Q: The target is a DUF86 domain-containing protein from the candidate phyla of bacteria, with this sequence: MRIDRDRLHLLHIRDAIAKIEEYVQDTTFDEFADQGRTYDAIMLQFIVIGEAINDLSSQFKEQHAAVPWHKPVGMRNQIAHGYFDVKPDIVWQTIQENVPELKKHIEGLV

The starting design is a 71-residue minibinder: SLTPEQRRAVEAYEHMALLVEPFALIARILEDPEEKRDMARKYKAKIRRIARENGVDASPEARRVDELARQ

A model of the two together, with the target as the first chain:
Amino acid sequence: MRIDRDRLHLLHIRDAIAKIEEYVQDTTFDEFADQGRTYDAIMLQFIVIGEAINDLSSQFKEQHAAVPWHKPVGMRNQIAHGYFDVKPDIVWQTIQENVPELKKHIEGLV
Amino acid sequence: SLTPEQRRAVEAYEHMALLVEPFALIARILEDPEEKRDMARKYKAKIRRIARENGVDASPEARRVDELARQ
């Protein structure tokens, strides 16, 4: 029996988003920009999100084209090729602006 | 309850693991062996800095990064 693998990947994305929100809730930008433990924990979650989106079927993503799938995949690619070159203010902006938008889409799909 | 020294060590090991885990994923994404070696060197540099600042040994983590880069 084929399990709904797309739903499993959506749940992983939701959970990774929740971890980002948890890690950042008590963190100022200045603390985040020091690139300590919280920074590296959030960087891991962006890779996890991008990987989970890449594991979604093409059919599923075509059926839900209103979701900006390209943005978290792009962030994952930037991190994979330049982990130490990505600027913290860009990651912070992604957390503040793009993560909430992705969250709304994901919550509508799970 | 942990002593300050014990807590510092636990936090350092947790932080170093947060670097090894993404490198395991990143090493699968990167196809160019030279790019993997360069990234591994940078990961090890940060891992070793964390270890020095917290008085712990990074040798297992550094070896793991090297193993992942060779795949």

How does it sit on the target?

A: Its first helix lies across the target's Arg37, Asp40, Leu44, Ile47 and Glu51, while its second meets the target's His81, Tyr83 and Phe84. Every structure and binding outcome here is computed, and nothing is measured. Each mutant is built on and compared with the incumbent, the best design so far.

Q: Is the binder predicted to be worse after p.Lys46Asn?

A: Yes, it is predicted to bind worse. Lys46, in the second helix, forms a salt bridge with the target's Asp40, hydrogen-bonds to the backbone of Gln35 and rests against Phe84. Short, neutral asparagine keeps only the Phe84 contact. The binder's Lys42 gains a salt bridge to the target's Asp85, apparently too little to compensate.

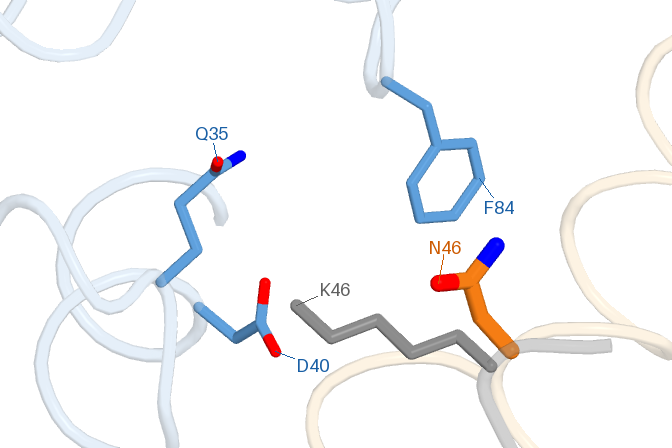
The p.Lys46Asn change beside the target's Gln35, Asp40 and Phe84, with the old side chain gray, the new one orange and target residues blue. Dashes in these pictures mark polar contacts in a single prediction; the text goes by what most predictions agree on, which may be fewer bonds.

Q: True or false: p.Leu19Lys is expected to bind less tightly than the incumbent.

A: True, far less tightly. Leu19, in the first helix, lies against the target's Asp40 and Tyr83. With lysine, the complex cannot be placed reliably. A charge may be hard to accommodate in this spot, even with an aspartate nearby.

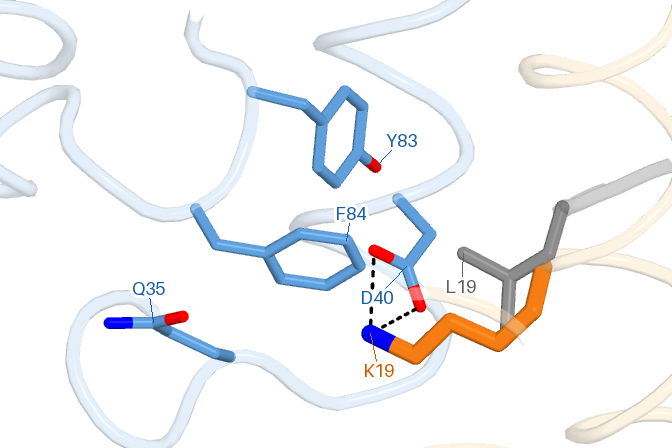
The p.Leu19Lys change with the target's Gln35, Asp40, Tyr83 and Phe84.

Q: Does p.Glu21Trp retain less predicted affinity than the incumbent?

A: Yes, it retains less. Glutamate and tryptophan at this first-helix position both touch the target's Leu44, so the large ring finds no new partner. The contacts do not explain the loss.

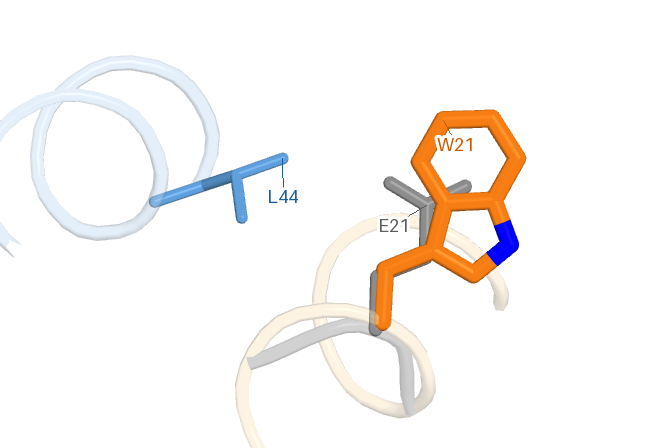
The p.Glu21Trp change beside the target's Leu44.

Q: Would p.Glu35Asp be expected to raise or lower binding?

A: Neither; it likely leaves binding unchanged. Glu35, in the second helix, hydrogen-bonds to the target's His81, and the shorter aspartate makes no lasting contact. The binder's Met39 also leaves His81, while its Ile26 gains the target's Tyr83. That hydrogen bond seems dispensable.

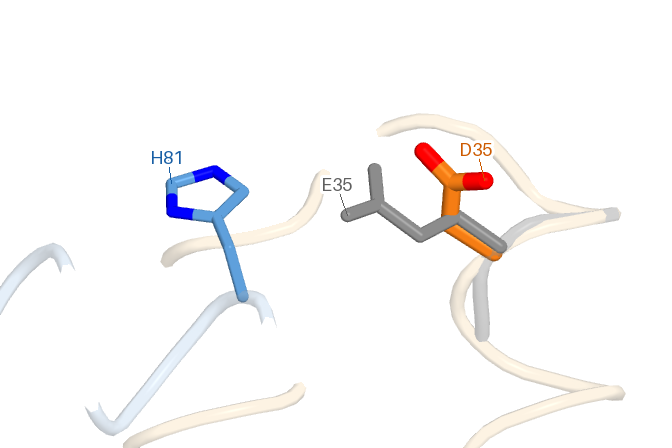
The p.Glu35Asp change near the target's His81.

Q: What happens to predicted binding with p.Leu30Thr?

A: It likely stays put. Leu30, in the loop after the first helix, leans on the target's His81, and the smaller threonine loses that contact. Some first-helix packing shifts too, with the binder's Leu25 trading the target's Ile47 for Glu51. Packing on His81 from this loop appears to matter little.

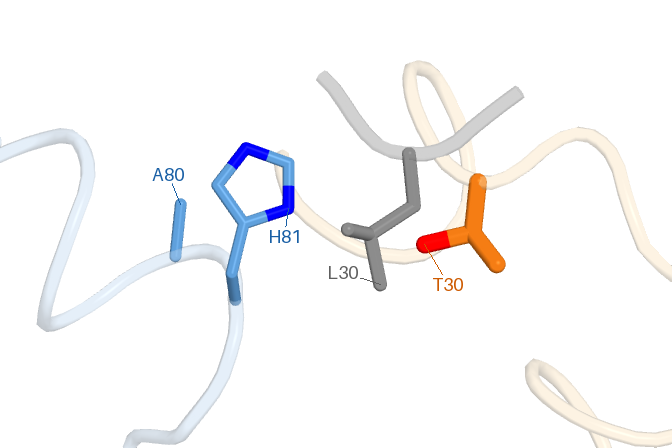
The p.Leu30Thr change near the target's Ala80 and His81.

Q: Would the binder bind better or worse after p.His15Leu + p.Leu25Met?

A: Far worse, by prediction. Both sit in the first helix. His15 lies over the target's Gly36, Arg37 and Asp40 and hydrogen-bonds to Asp40; leucine cannot form that bond and touches only Arg37. Met25 keeps leucine's contact with the target's Ile47 and adds Val48 and Glu51. The lost hydrogen bond is a plausible cause, though neither change is seen alone.

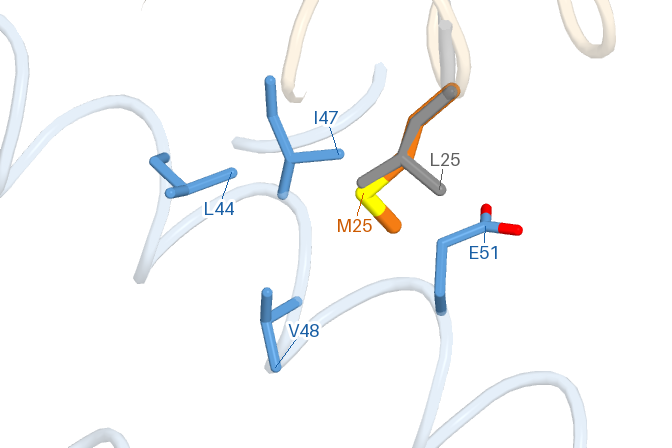
The p.Leu25Met change with the target's Leu44, Ile47, Val48 and Glu51.

Q: Does p.Glu11Gln + p.Leu19Asp make a worse binder than the incumbent?

A: Yes, it is predicted to bind far worse. In the incumbent's first helix, Glu11 touches the target's Arg37, and Leu19 its Asp40 and Tyr83. The mutant has no dependable docked arrangement. Suspicion falls on Asp19, which would put a negative charge beside the target's Asp40, at a position that already fares poorly with lysine.

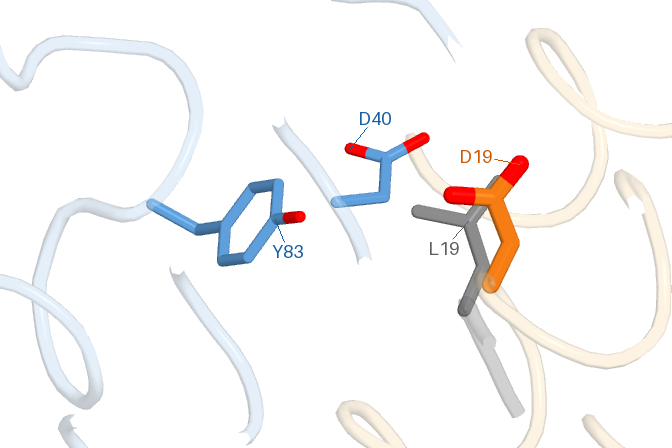
The p.Leu19Asp change beside the target's Asp40 and Tyr83.

Q: True or false: p.Glu21Asp + p.Lys46Asp binds less tightly in the predictions.

A: True, much less tightly. The model settles on no trustworthy complex. Asp21 shortens the side chain that meets the target's Leu44, and Asp46 reverses the charge that pairs with its Asp40. Repulsion there would fit the earlier loss with asparagine, but position 21 may contribute too.

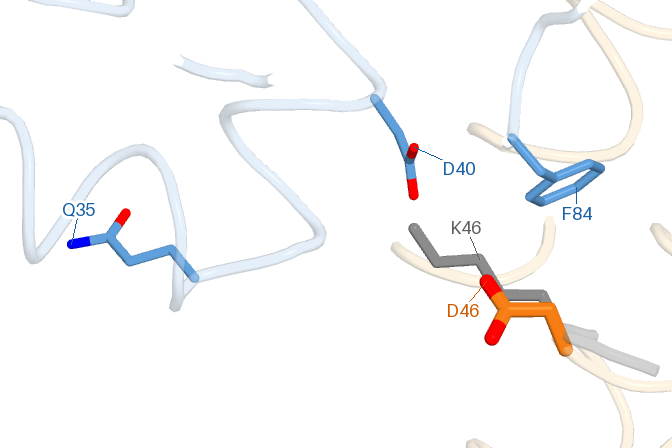
The p.Lys46Asp change with the target's Gln35, Asp40 and Phe84.

Q: Is p.Pro22Trp + p.Leu25Ile expected to retain less affinity?

A: Yes, far less. Pro22, in the first helix, touches the target's Leu44, whereas tryptophan spreads across Asp40, Met43, Leu44, Ile47, Ile79 and Tyr83. Ile25 meets the target's Ile47, as leucine does. Meanwhile the binder's Leu19 loses the target's Tyr83, and its Arg28 loses a salt bridge to Glu51. The ring may crowd the interface despite its wider reach, although the changes cannot be separated.

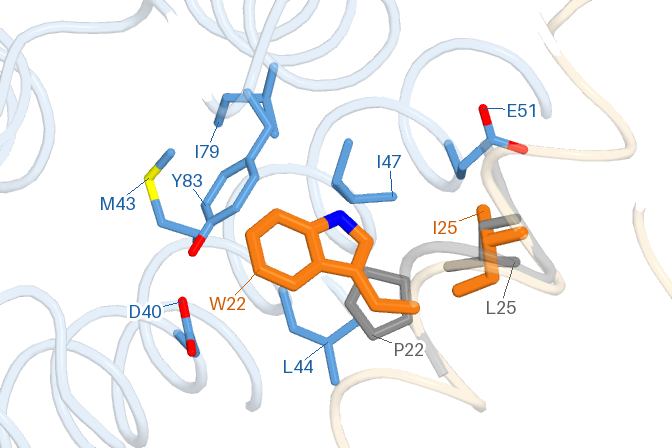
The p.Pro22Trp + p.Leu25Ile changes with the target's Asp40, Met43, Leu44, Ile47, Glu51, Ile79 and Tyr83.

Q: Should p.His15Tyr + p.Leu25Val raise or lower predicted binding?

A: Raise it, most likely, and this mutant becomes the incumbent. Tyr15 preserves histidine's packing and its hydrogen bond to the target's Asp40, adding hydrogen bonds to the backbone of Gly36 and Arg37. Val25 keeps the target's Ile47 and also touches Glu51. The binder's Ile26 and Met39 pick up the target's Tyr83 as Leu19 leaves it, and the Arg28 salt bridge goes. A larger polar ring plausibly suits position 15, but the gain belongs to the pair.

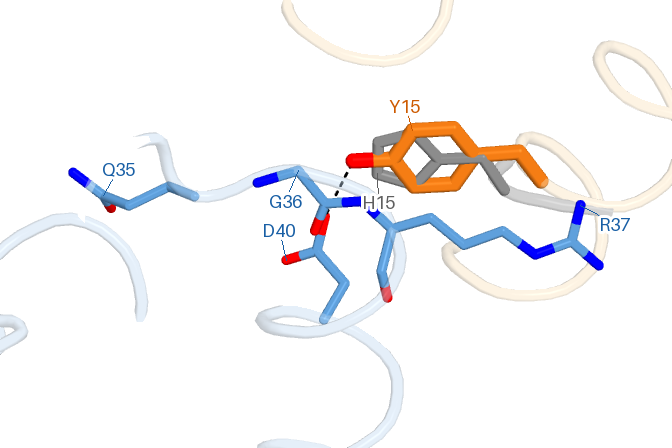
The p.His15Tyr change with the target's Gln35, Gly36, Arg37 and Asp40.

Q: What does p.Tyr43Phe do to modelled binding?

A: It likely goes up, so this change joins the previous two in the incumbent. In the second helix, either ring sits against the target's Tyr83 and Phe84, and the only contact lost is a salt bridge from the binder's Lys42 to the target's Asp85. The contacts offer no clear explanation; perhaps this aromatic patch prefers a ring without a hydroxyl to bury.

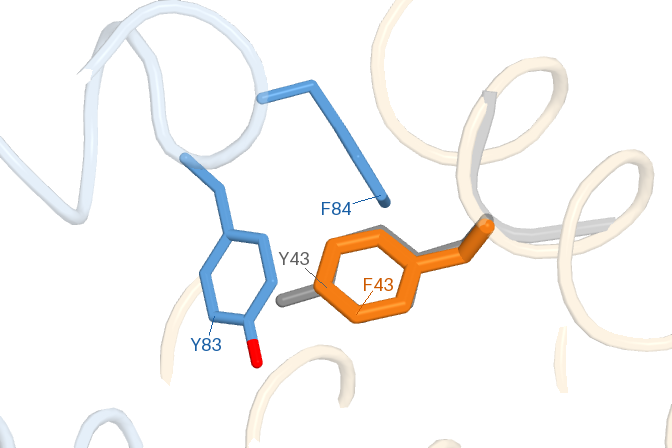
The p.Tyr43Phe change beside the target's Tyr83 and Phe84.

Q: Is predicted binding better or worse after p.Pro22Ala?

A: Neither, it should be similar. In the incumbent, Pro22 rests on the target's Leu44 and Tyr83, which alanine only grazes. The binder's Leu18 gains contact with that same Leu44, possibly offsetting the smaller side chain.

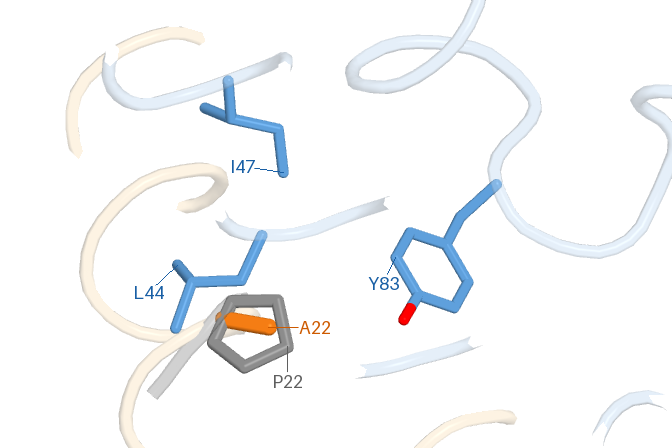
The p.Pro22Ala change with the target's Leu44, Ile47 and Tyr83.

Q: Is the binder any worse after p.Glu11Gln + p.Glu35Met?

A: No, it is predicted to bind about the same. Position 11 only brushes the target's Arg37 with either residue. Met35 replaces the hydrogen bond to the target's His81 with packing, again suggesting that bond is optional. Tolerance of Gln11 here also points toward Asp19 as the cause of the earlier loss.

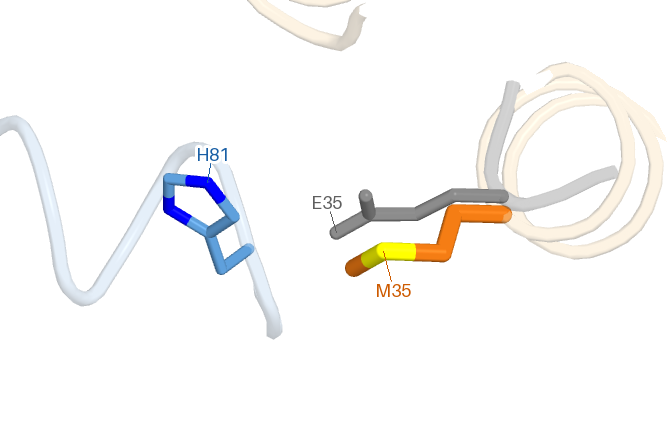
The p.Glu35Met change beside the target's His81.

Q: True or false: p.Arg49Asp + p.Glu61Phe is modelled as binding less tightly.

A: False; binding is roughly equal. Position 49 is in the binder's second helix and position 61 in its third. Neither engages the target before or after, which probably explains why such drastic changes in chemistry pass unnoticed.

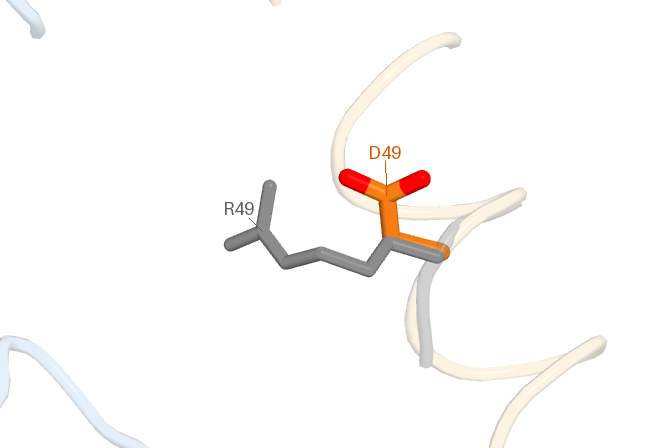
The p.Arg49Asp change, with no target residue near enough to draw.

Q: Does p.Pro22Leu retain less predicted affinity than the incumbent?

A: No, it retains about the same. Leucine keeps proline's contacts with the target's Leu44 and Tyr83 and extends to Asp40 and Met43. The binder's Lys46 also gains a hydrogen bond to the target's Tyr83, while its Val25 trades Glu51 for Leu44. Position 22 seems to accept small or medium nonpolar residues without rewarding extra contact.

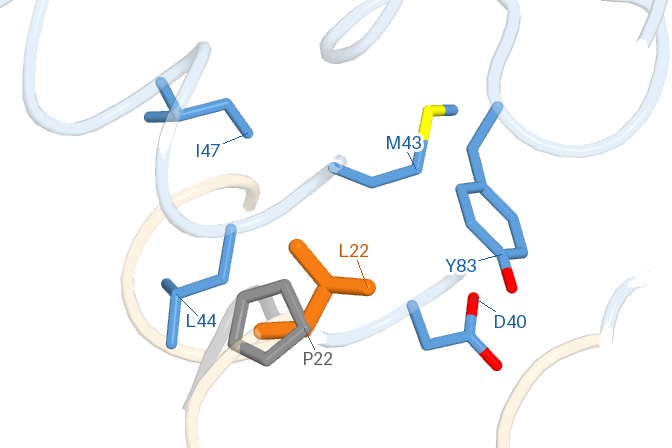
The p.Pro22Leu change with the target's Asp40, Met43, Leu44, Ile47 and Tyr83.

Q: Would p.Met39Asn + p.Phe43Ile be expected to raise or lower binding?

A: Lower it, most likely, and by a lot. Met39 and Phe43 together cover the target's Tyr83 and Phe84 from the second helix. Polar Asn39 only skims those rings, Ala80 and Gly82, and Ile43 holds on to Phe84 alone. Thinner hydrophobic cover is the likely reason, with each change's share unknown.

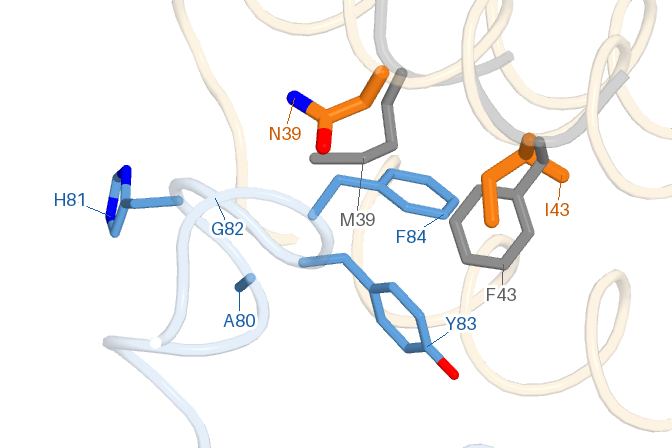
The p.Met39Asn + p.Phe43Ile changes with the target's Ala80, His81, Gly82, Tyr83 and Phe84.

Q: What happens to predicted binding with p.Tyr15Glu + p.Ile29Gln?

A: It likely goes down sharply. Glu15 loses tyrosine's hydrogen bonds to the target's Asp40 and the backbone of Gln35 through Arg37, and hardly touches Gly36 or Arg37. Its charge may also repel Asp40. At the end of the first helix, Ile29 lies against the target's Glu51, Arg76 and Ala80; glutamine hydrogen-bonds to Glu51 and Arg76 but leaves Ala80. Either change, or both, could be responsible.

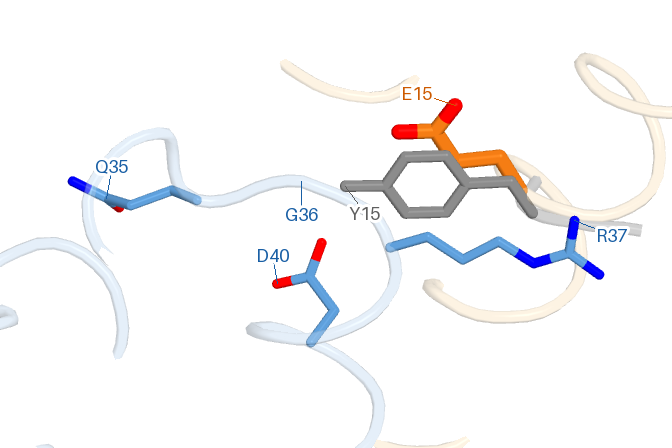
The p.Tyr15Glu change with the target's Gln35, Gly36, Arg37 and Asp40.

Q: Would the binder fare better or worse after p.Tyr15Trp + p.Arg49Ser?

A: Neither, its predicted binding is similar. Trp15 gives up tyrosine's backbone hydrogen bonds but still covers the target's Gly36 and Arg37 and hydrogen-bonds to Asp40. Ser49, like arginine, has no stable partner on the target.

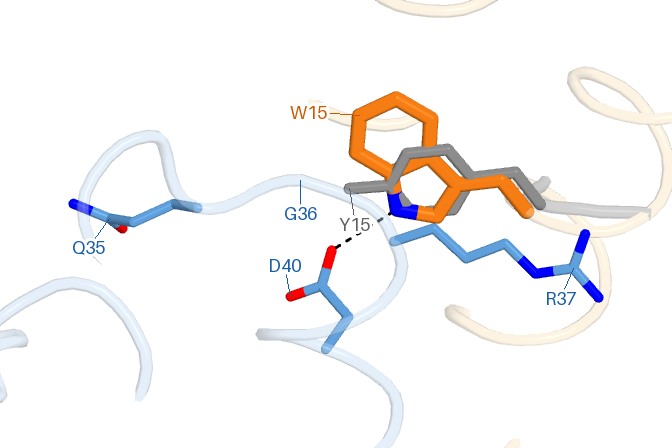
The p.Tyr15Trp change of this pair, with the target's Gln35, Gly36, Arg37 and Asp40.

Q: Is the binder worse after p.Tyr15Trp alone?

A: No, it is predicted to bind about the same. The contacts match those in the paired mutant, so Ser49 is apparently masking nothing. Tyrosine's backbone hydrogen bonds look replaceable, at least by a large ring that still bonds to the target's Asp40.

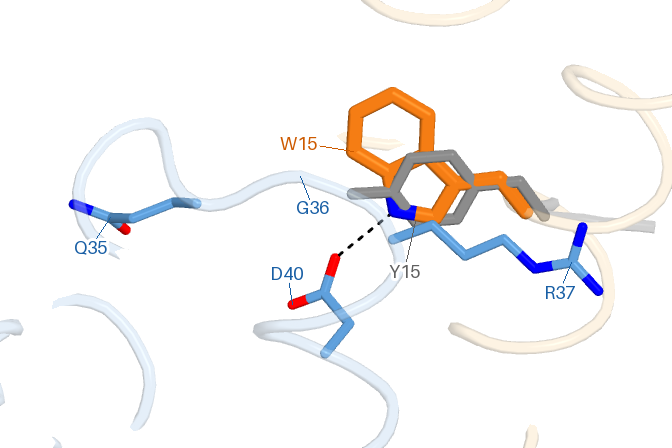
The lone p.Tyr15Trp change with the target's Gln35, Gly36, Arg37 and Asp40.

Q: Which design comes out best overall?

A: The one carrying p.His15Tyr + p.Leu25Val + p.Tyr43Phe, which has a confidently modelled interface and is predicted to bind far better than the start: SLTPEQRRAVEAYEYMALLVEPFAVIARILEDPEEKRDMARKFKAKIRRIARENGVDASPEARRVDELARQ

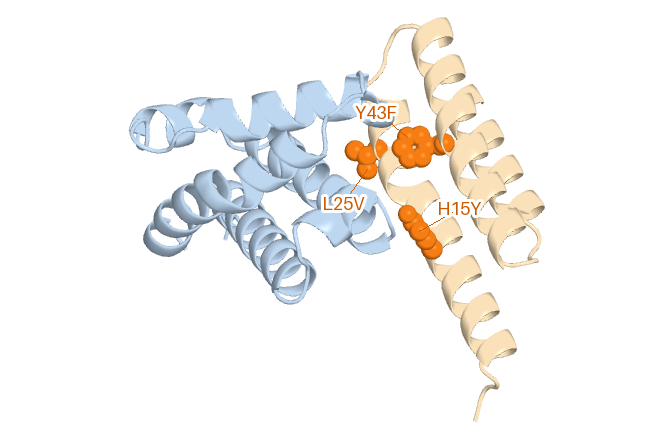
The final complex, with the target pale blue, the binder pale orange and the side chains that differ from the start as orange spheres.

Q: What does this target want from a binder?

A: The predictions favor a binder that satisfies the target's Asp40 from both helices. At binder position 15 they favor an aromatic ring able to donate a hydrogen bond, tyrosine or tryptophan, and at 46 a long, positive lysine. They also favor hydrophobic cover for the target's Tyr83 and Phe84, supplied by Met39 and Phe43, with phenylalanine preferred to tyrosine.

Along the binder's first helix, the favored design keeps Leu19 and Glu21 and presents nonpolar Val25, Ile26 and Ile29 to the surface around the target's Ile47 and Ala80, though those three are never changed singly. Position 22 accepts proline, alanine or leucine. Positions 11, 30 and 35 tolerate the changes tried, as do 49 and 61 away from the interface.

The predictions argue against a charge at 19, losing the lysine at 46, and tryptophan at 21. On evidence from paired changes only, they also disfavor leucine or glutamate at 15, tryptophan at 22, glutamine at 29, and smaller residues at 39 and 43.